Mutating a nanobody against a bacterial NTF2-family protein

The site posed a problem of mixed chemistry. Greasy side chains lay among arginines and histidines, close to loops that offered mostly backbone, so a binder had to cover nonpolar surface without stranding polar groups. The target was a bacterial protein of the nuclear transport factor 2 family, and the binder was a nanobody. All structures and outcomes here were computed, with no measured affinity behind them.

Target sequence: MSKIEDDAACRDLAIRALRALDERDYDHVAASFDSDGIWERGGVELTGPAAVKGALEKRPPDLETRHITSNMTVDFTSNDLATVRYNLLAYAQTATQAYHLHAIFDATDQVLRDGECWRFSRRSVVASFATLG

Starting nanobody: QVQLVESGGGLVQPGGSLRLSCAASGFNLSYVVMNWYRQVPGQGLEWVTSIFGPRVTQYADSVKGRFTVSRDNPKSTVSLQMNSLKPEDTGVYYCMAKDIDEFIDSHWGQGTQVTVSS

The predicted pose of the binder on its target:
């Protein structure tokens, strides 16, 4: 309701979705998206919760990840629309690669109010730094 | 469907050269880090080189100055020019595409054998 509460909710949306991703709680990740929400991935768009969940279920079972947010800002264009920007440090481990920094992204989440909740209308990342190997 | 197919391996004498190729389909090379790894007899899987974009390359110390990685995005291929080959370069060479997104996925080819012996 207050601007401070809305700011916190927008940040919390992004943080909790990334924690859910690392916990393989793909129902939570998918539910974080608006019905028409888009997750942009390397020139491909995943539209809607079902597409998001379906793509995530294909991730390798040996993959372990930690997504760490920093430098997070929220800019409101209206009471019901905001942009969350942050640096995203993605760490990964697989059967063939020990735990390492995978990439650092510049992340942009466009979010919209849906009743008492906020949801992603569009998520995208651009790698500012990628570990070779 | 993502697919990587290596080719160009073979038998070569020490000091010789080979050029490996990795044909990629089902994804855009602009959104991945392409890697060469090798399985050396008696050792684990060893990183050899990586390329991201046309200008960002890195090499393992053991191959630096002898190997050159390159890519041809229109042809969806990545190449590894291997010069001044040594017996210790013997192994199965794999290309691997690592997605640069939050999904953090990777795709491996089947490998091609390189044998360096006199």

Numbering ran sequentially along each chain, without an antibody scheme. In the starting model, the binder's CDR3 loop made most of the contacts through residues 98 to 105, while its Val33, Asn35, Tyr37, Ser50, Val56 and Gln58 gathered around the target's terminal Leu132 and Gly133. This design was the first baseline. Every mutation was in the binder, and was carried forward only if its variant beat the baseline.

In terms of predicted binding, the first trial, tryptophan in place of Asp101, was a step backward. This CDR3 aspartate had formed a salt bridge with the target's Arg41, and the variant had no reliable pose. The bulky, neutral ring could not keep that charge pair and may also have been hard to fit.

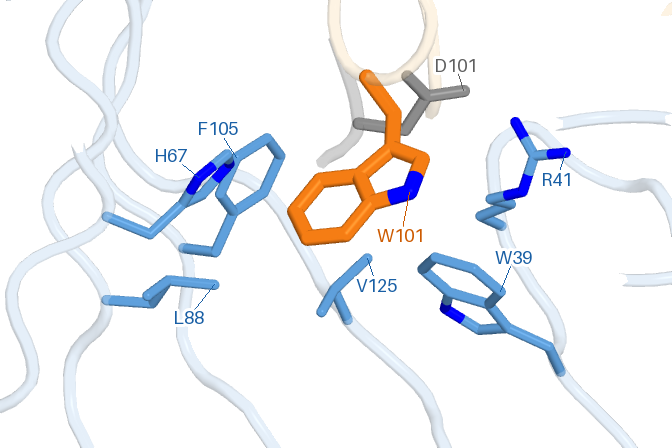
Tryptophan in place of Asp101 near target Trp39, Arg41 and Phe105, with the old side chain gray, the new one orange and target residues blue. In every panel, a dashed line is a polar contact in that particular model; the text counts only contacts that most of the models share.

Binding was modelled for asparagine in place of Ser50, glutamine in place of Glu102 and alanine in place of Phe103, which together hurt it. Ser50, in CDR2, had hydrogen-bonded to the target's Gly133 backbone, and Glu102 to its Trp39. Phe103 had rested against target Arg41, Ala55 and Arg59. No dependable pose emerged, and the three effects could not be separated.

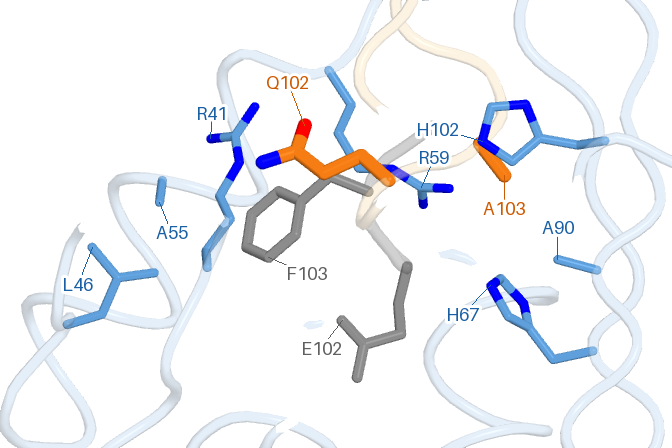
Glutamine at 102 and alanine at 103, laid onto the earlier pose near target Arg41, Arg59 and His67.

Given glutamate in place of Phe103, the variant was expected to fall short of the baseline. The model could not place it with confidence. Although the ring had lain between target arginines, an acid was a poor substitute, suggesting that nonpolar bulk mattered more here than opposite charge.

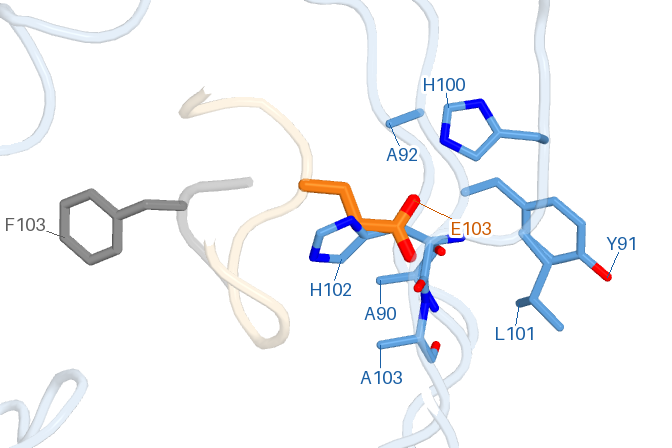
Glutamate in place of Phe103, laid onto the earlier pose near target Ala92, His100 and His102.

In terms of predicted binding, aspartate in place of Tyr31 was neither a gain nor a loss. The CDR1 tyrosine had covered the target's Gly42 and Gly43, whereas aspartate only grazed Gly42. Meanwhile binder Lys98 gained a hydrogen bond to the target's Thr131 backbone, and binder Ile104 reached target Ala90. Either the ring contributed little or these gains offset its loss. The baseline stayed unchanged.

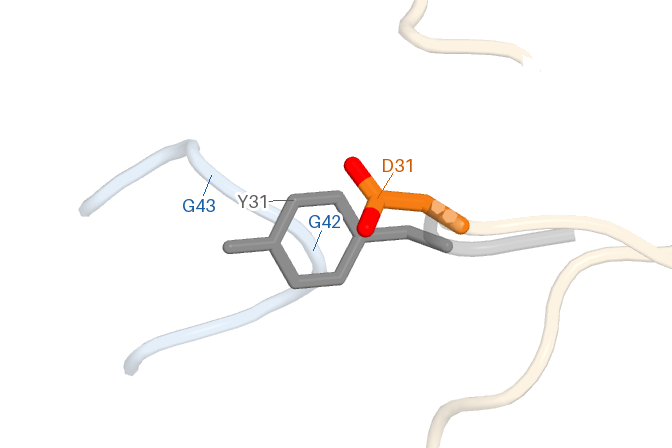
Aspartate in place of Tyr31 beside target Gly42 and Gly43.

Binding was computed for phenylalanine in place of Tyr31, threonine in place of Ser50 and arginine in place of Ile100, which together hurt it. The pose became uncertain. Ile100, in CDR3, had sat on the target's Phe105, Ala127 and Ala130, a nonpolar patch plausibly unsuited to a long cation, though arginine was not tested alone.

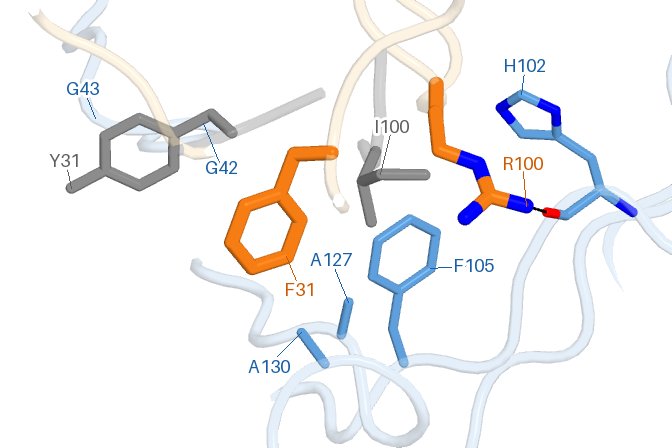
Arginine at 100 and phenylalanine at 31, with target Gly42, Gly43, Phe105 and Ala130.

Given valine in place of Ile100, the variant was expected to surpass the baseline. Valine kept the contacts with target Phe105 and Ala130 but gave up Ala127, and the binder's Phe52 now met Ala130 too. Removing one carbon while keeping a branched, greasy side chain may have let the binder settle more closely. The Val100 design became the baseline.

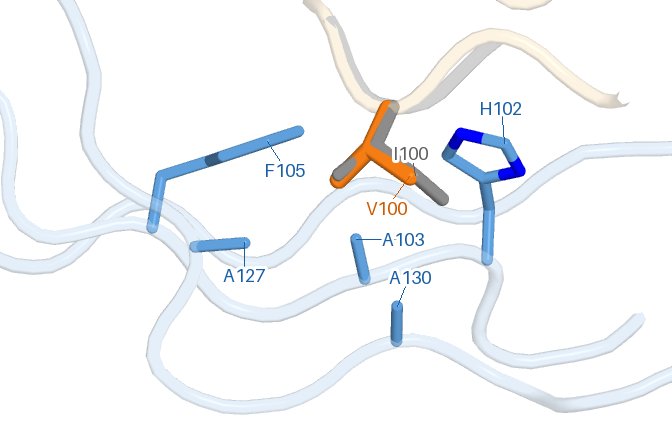
Valine in place of Ile100 near target Phe105, Ala127 and Ala130.

In terms of predicted binding, valine in place of Asn35, isoleucine in place of Val100 and tyrosine in place of Glu102 were together a large step backward. No credible pose remained. The variant undid the previous mutation, removed the CDR1 amide that bonded to the target's Gly133 backbone, and put a ring where glutamate had bonded to target Trp39. Any of these could have contributed.

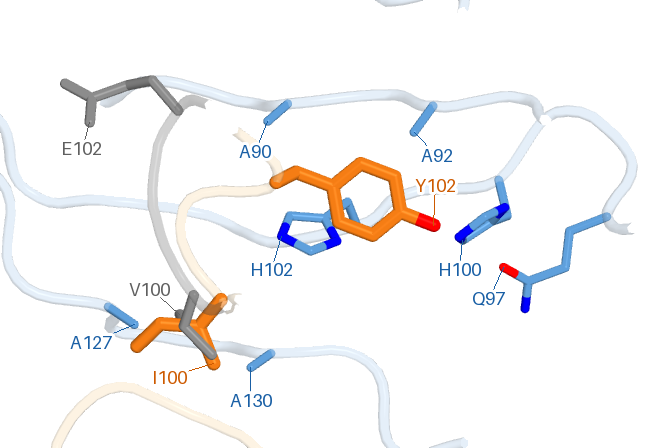
Tyrosine at 102 and isoleucine at 100, laid onto the earlier pose near target Ala92, His102 and Ala130.

Binding was modelled for histidine in place of Tyr31, arginine in place of Lys98 and glycine in place of Ile104, which jointly hurt it. Lys98 had lain against the target's His102 and bonded to its Gly133 backbone. Ile104 had nestled among target Leu63, Thr65, Ala92 and His102, a space glycine could not fill. With the pose unresolved, that explanation was only a guess.

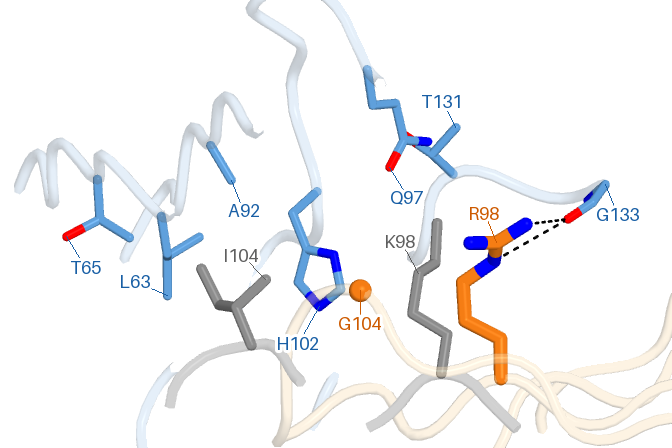
Arginine at 98 and glycine at 104, with target Leu63, Thr65, His102 and Gly133.

Given glycine in place of Tyr31, serine in place of Asn35 and glutamate in place of Asp99, the variant was expected to trail the baseline. Glu99 preserved the aspartate's salt bridge to target Arg41 and backbone bond to target His102, but Gly31 and Ser35 held no lasting contact. Binder Lys98 also lost its bond to the target's Gly133, although binder Trp47 now touched that residue. The loss of hydrogen bonds at the target's terminus was a plausible cause.

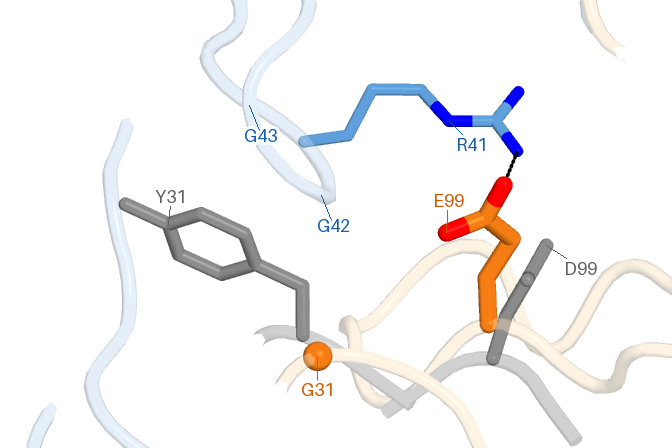
Glutamate at 99 and glycine at 31, with target Arg41, Gly42 and Gly43.

In terms of predicted binding, isoleucine in place of Glu102 was a step backward. Glutamate had hydrogen-bonded to target Trp39 and, through its backbone, to target His67. Isoleucine made only nonpolar contact with target Leu21 and Trp39. Binder Lys98 and Phe103 also lost their bonds to target Gly133 and Arg59, respectively. The greasy contact apparently did not repay these losses.

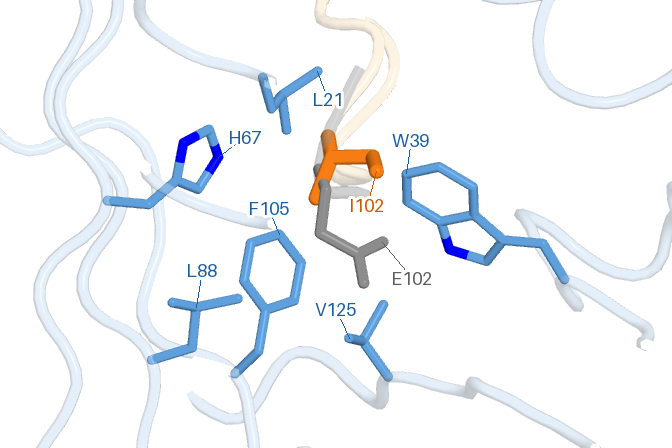
Isoleucine in place of Glu102 near target Leu21, Trp39 and His67.

Binding was computed for threonine in place of Asn35, phenylalanine in place of Ser50 and tryptophan in place of Val100, which together hurt it badly. The model found no convincing arrangement. Two hydrogen-bond partners of the target's Gly133 had changed, and large rings stood where small side chains had met its Leu132, Phe105 and Ala130. Crowding was plausible, but could not be pinned on one mutation.

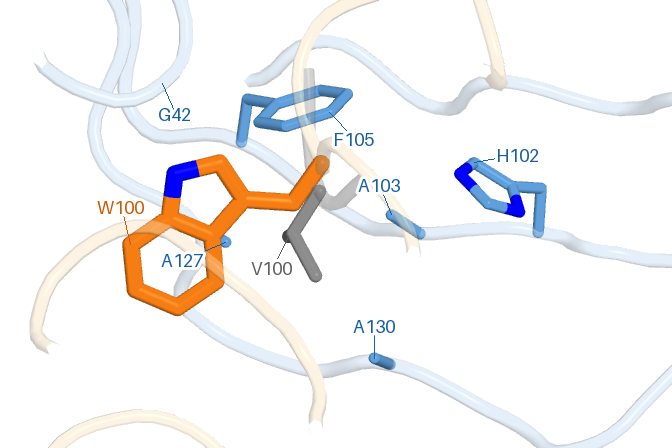
Tryptophan in place of Val100 near target Phe105, Ala127 and Ala130.

Given glycine in place of Ile104 on its own, the variant was expected to fall far short of the baseline. No reliable pose survived. Removing the side chain probably emptied the pocket between target Leu63, Thr65, Ala92 and His102, and glycine may also have loosened CDR3.

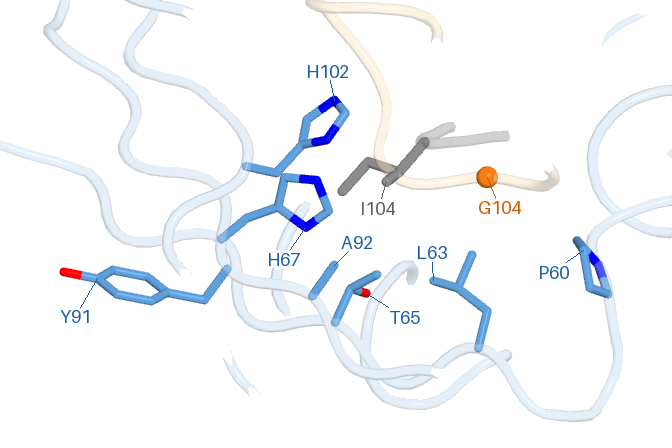
Glycine in place of Ile104, laid onto the earlier pose near target Leu63, Thr65, Ala92 and His102.

In terms of predicted binding, phenylalanine in place of Glu102 was a step backward. The ring reached target Leu18, Trp39, Leu88 and Val125, but the glutamate's hydrogen bonds were gone. Binder Phe103 lost its hold on target Trp39 and Arg59, and binder Ile104 left target Thr65. As with isoleucine, a hydrophobe here seemed to find contacts at its neighbours' expense.

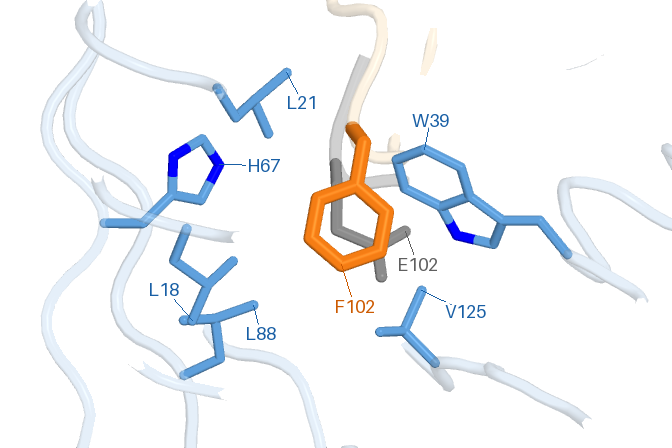
Phenylalanine in place of Glu102 among target Leu18, Trp39, Leu88 and Val125.

Binding was modelled for asparagine in place of Ile104, which hurt it badly. The variant could not be positioned with confidence. Asparagine offered some bulk, but its polar amide was probably a poor match for target Leu63 and Ala92. Taken with the glycine result, this suggested that the pocket needed a hydrophobic occupant.

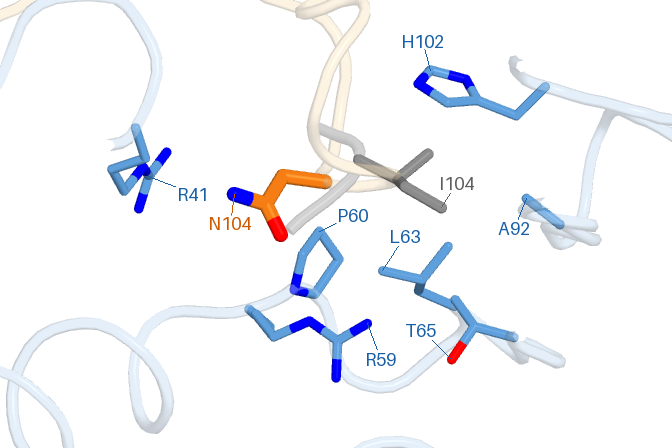
Asparagine in place of Ile104, laid onto the earlier pose near target Leu63, Thr65, Ala92 and His102.

Given arginine in place of Lys98, glutamate in place of Asp101 and glycine in place of Ile104, the variant was expected to bind less well than the baseline. The pose shifted. Arg98 bonded to the backbone of target Thr131 and Gly133, and Glu101 traded the salt bridge with target Arg41 for a bond to the Gly42 backbone. Gly104 held nothing steadily, and binder Asp99 and Glu102 lost bonds. Binder Phe103 reached target Leu63, which may help explain why the loss was smaller than with Gly104 alone.

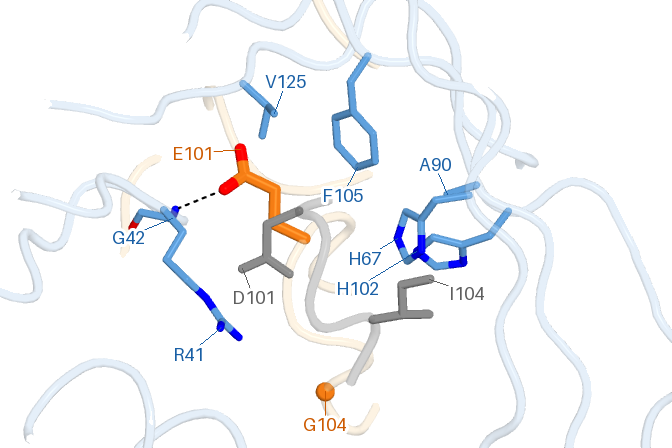
Glutamate at 101 and glycine at 104, with target Arg41, Gly42, His102 and Phe105.

In terms of predicted binding, tyrosine in place of Phe103 was a step backward. The pose shifted, taking the ring from around target Trp39, Leu46 and Arg59 to the pocket at Leu63, Thr65, Ala90, Ala92 and His102, with a hydrogen bond to His67. Binder Glu102 gained a salt bridge to target Arg41 while binder Asp99 lost one. The hydroxyl may have suited the old surroundings poorly, but the contacts did not clearly explain the outcome.

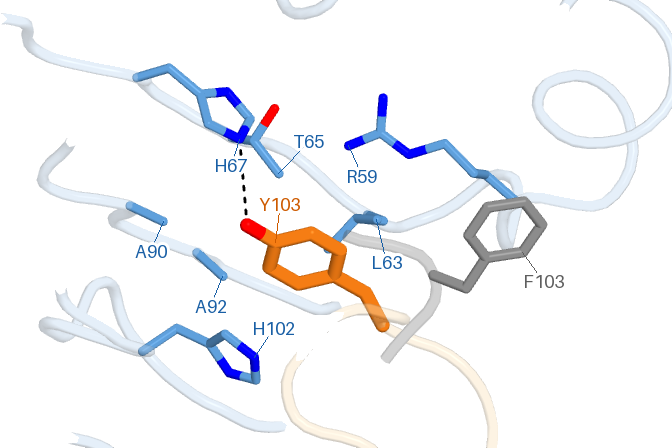
Tyrosine in place of Phe103, with the old binder laid onto the new pose near target Leu63, His67 and His102.

Binding was computed for histidine in place of Tyr31, arginine in place of Glu102 and methionine in place of Asp105, which together helped it greatly. The pose shifted. Asp105 had only brushed target Pro60, whereas Met105 lay against target Thr94, Gln97 and His102. His31 kept contact with target Gly42. Arg102 left target Trp39 to sit against Arg41 despite their like charges, and binder Asp99 and Asp101 lost their salt bridges to that arginine.

In the new arrangement, binder Val100 made a backbone bond to target His102, and binder Asp101 bonded to the target's Gly42 backbone. Binder Phe103 filled the pocket that Ile104 had occupied. Similar shifts had accompanied predicted losses, so the movement alone did not explain the gain. Methionine's added packing was an appealing reason, but no variant isolated it. All three mutations joined Val100 in the new baseline.

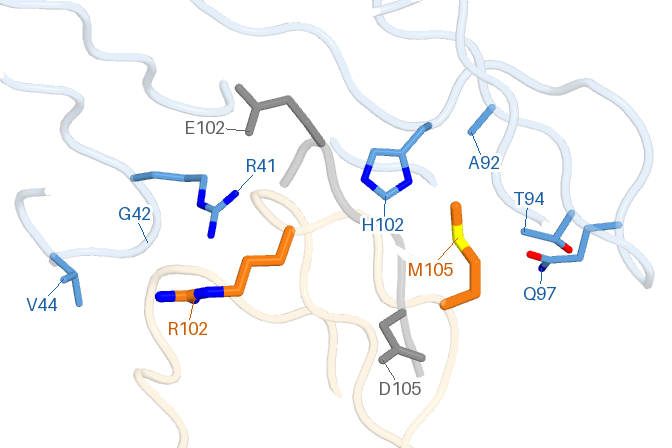
Arginine at 102 and methionine at 105, with the old binder laid onto the new pose near target Arg41, Thr94, Gln97 and His102.

Given serine in place of Asn35, glutamine in place of Phe52 and tyrosine in place of Asp101, the variant was expected to fall far short of the baseline. Its pose was undetermined. Asn35 and Asp101 had bonded to the target's backbone at Gly133 and Gly42, and Phe52, in CDR2, had covered target Ala127 and Ala130. Disturbing these separate supports together probably caused the loss.

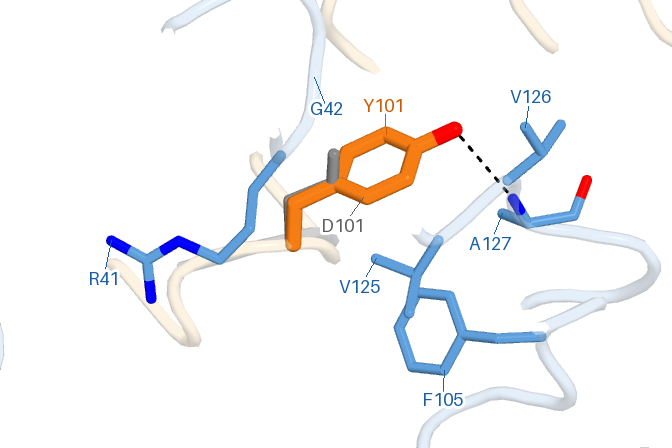
Tyrosine in place of Asp101 near target Arg41, Gly42 and Phe105.

The best design overall carried His31, Val100, Arg102 and Met105. It was predicted to bind far better than the starting nanobody, with moderate confidence in the modelled interface.

Final nanobody: QVQLVESGGGLVQPGGSLRLSCAASGFNLSHVVMNWYRQVPGQGLEWVTSIFGPRVTQYADSVKGRFTVSRDNPKSTVSLQMNSLKPEDTGVYYCMAKDVDRFIMSHWGQGTQVTVSS

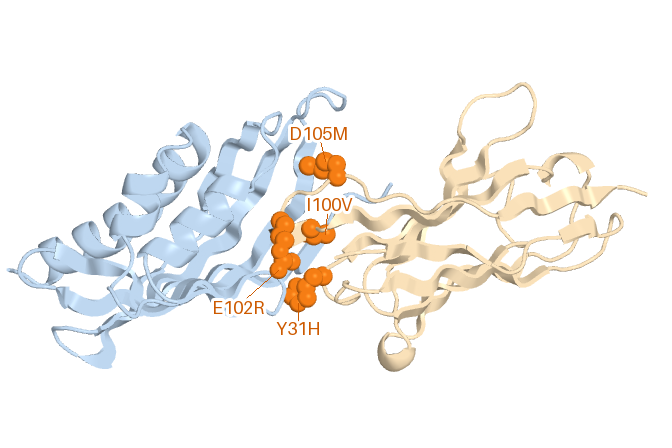
The whole final complex, with the target pale blue, the binder pale orange and side chains that differ from the start as orange spheres.

The predictions favored a hydrophobic side chain in the target's pocket at Leu63, Thr65, Ala92 and His102, supplied by binder Ile104 in the original pose and Phe103 in the final one. They also favored a compact valine at binder position 100 against target Phe105 and Ala130, where binder Phe52 lay alongside. Methionine at 105 and arginine at 102 were supported only in combination with His31, and position 31 itself appeared tolerant.

The favored design kept binder Asn35, Ser50 and Lys98 as hydrogen-bond partners for the target's Gly133, and Asp101 for its Gly42, though the hydrogen bonds were not tested one by one. Salt bridges to target Arg41 were dispensable in the final pose. Judged in the original pose, the binder changes to avoid were glycine or asparagine at 104, glutamate or tyrosine at 103, isoleucine or phenylalanine at 102, and tryptophan at 101.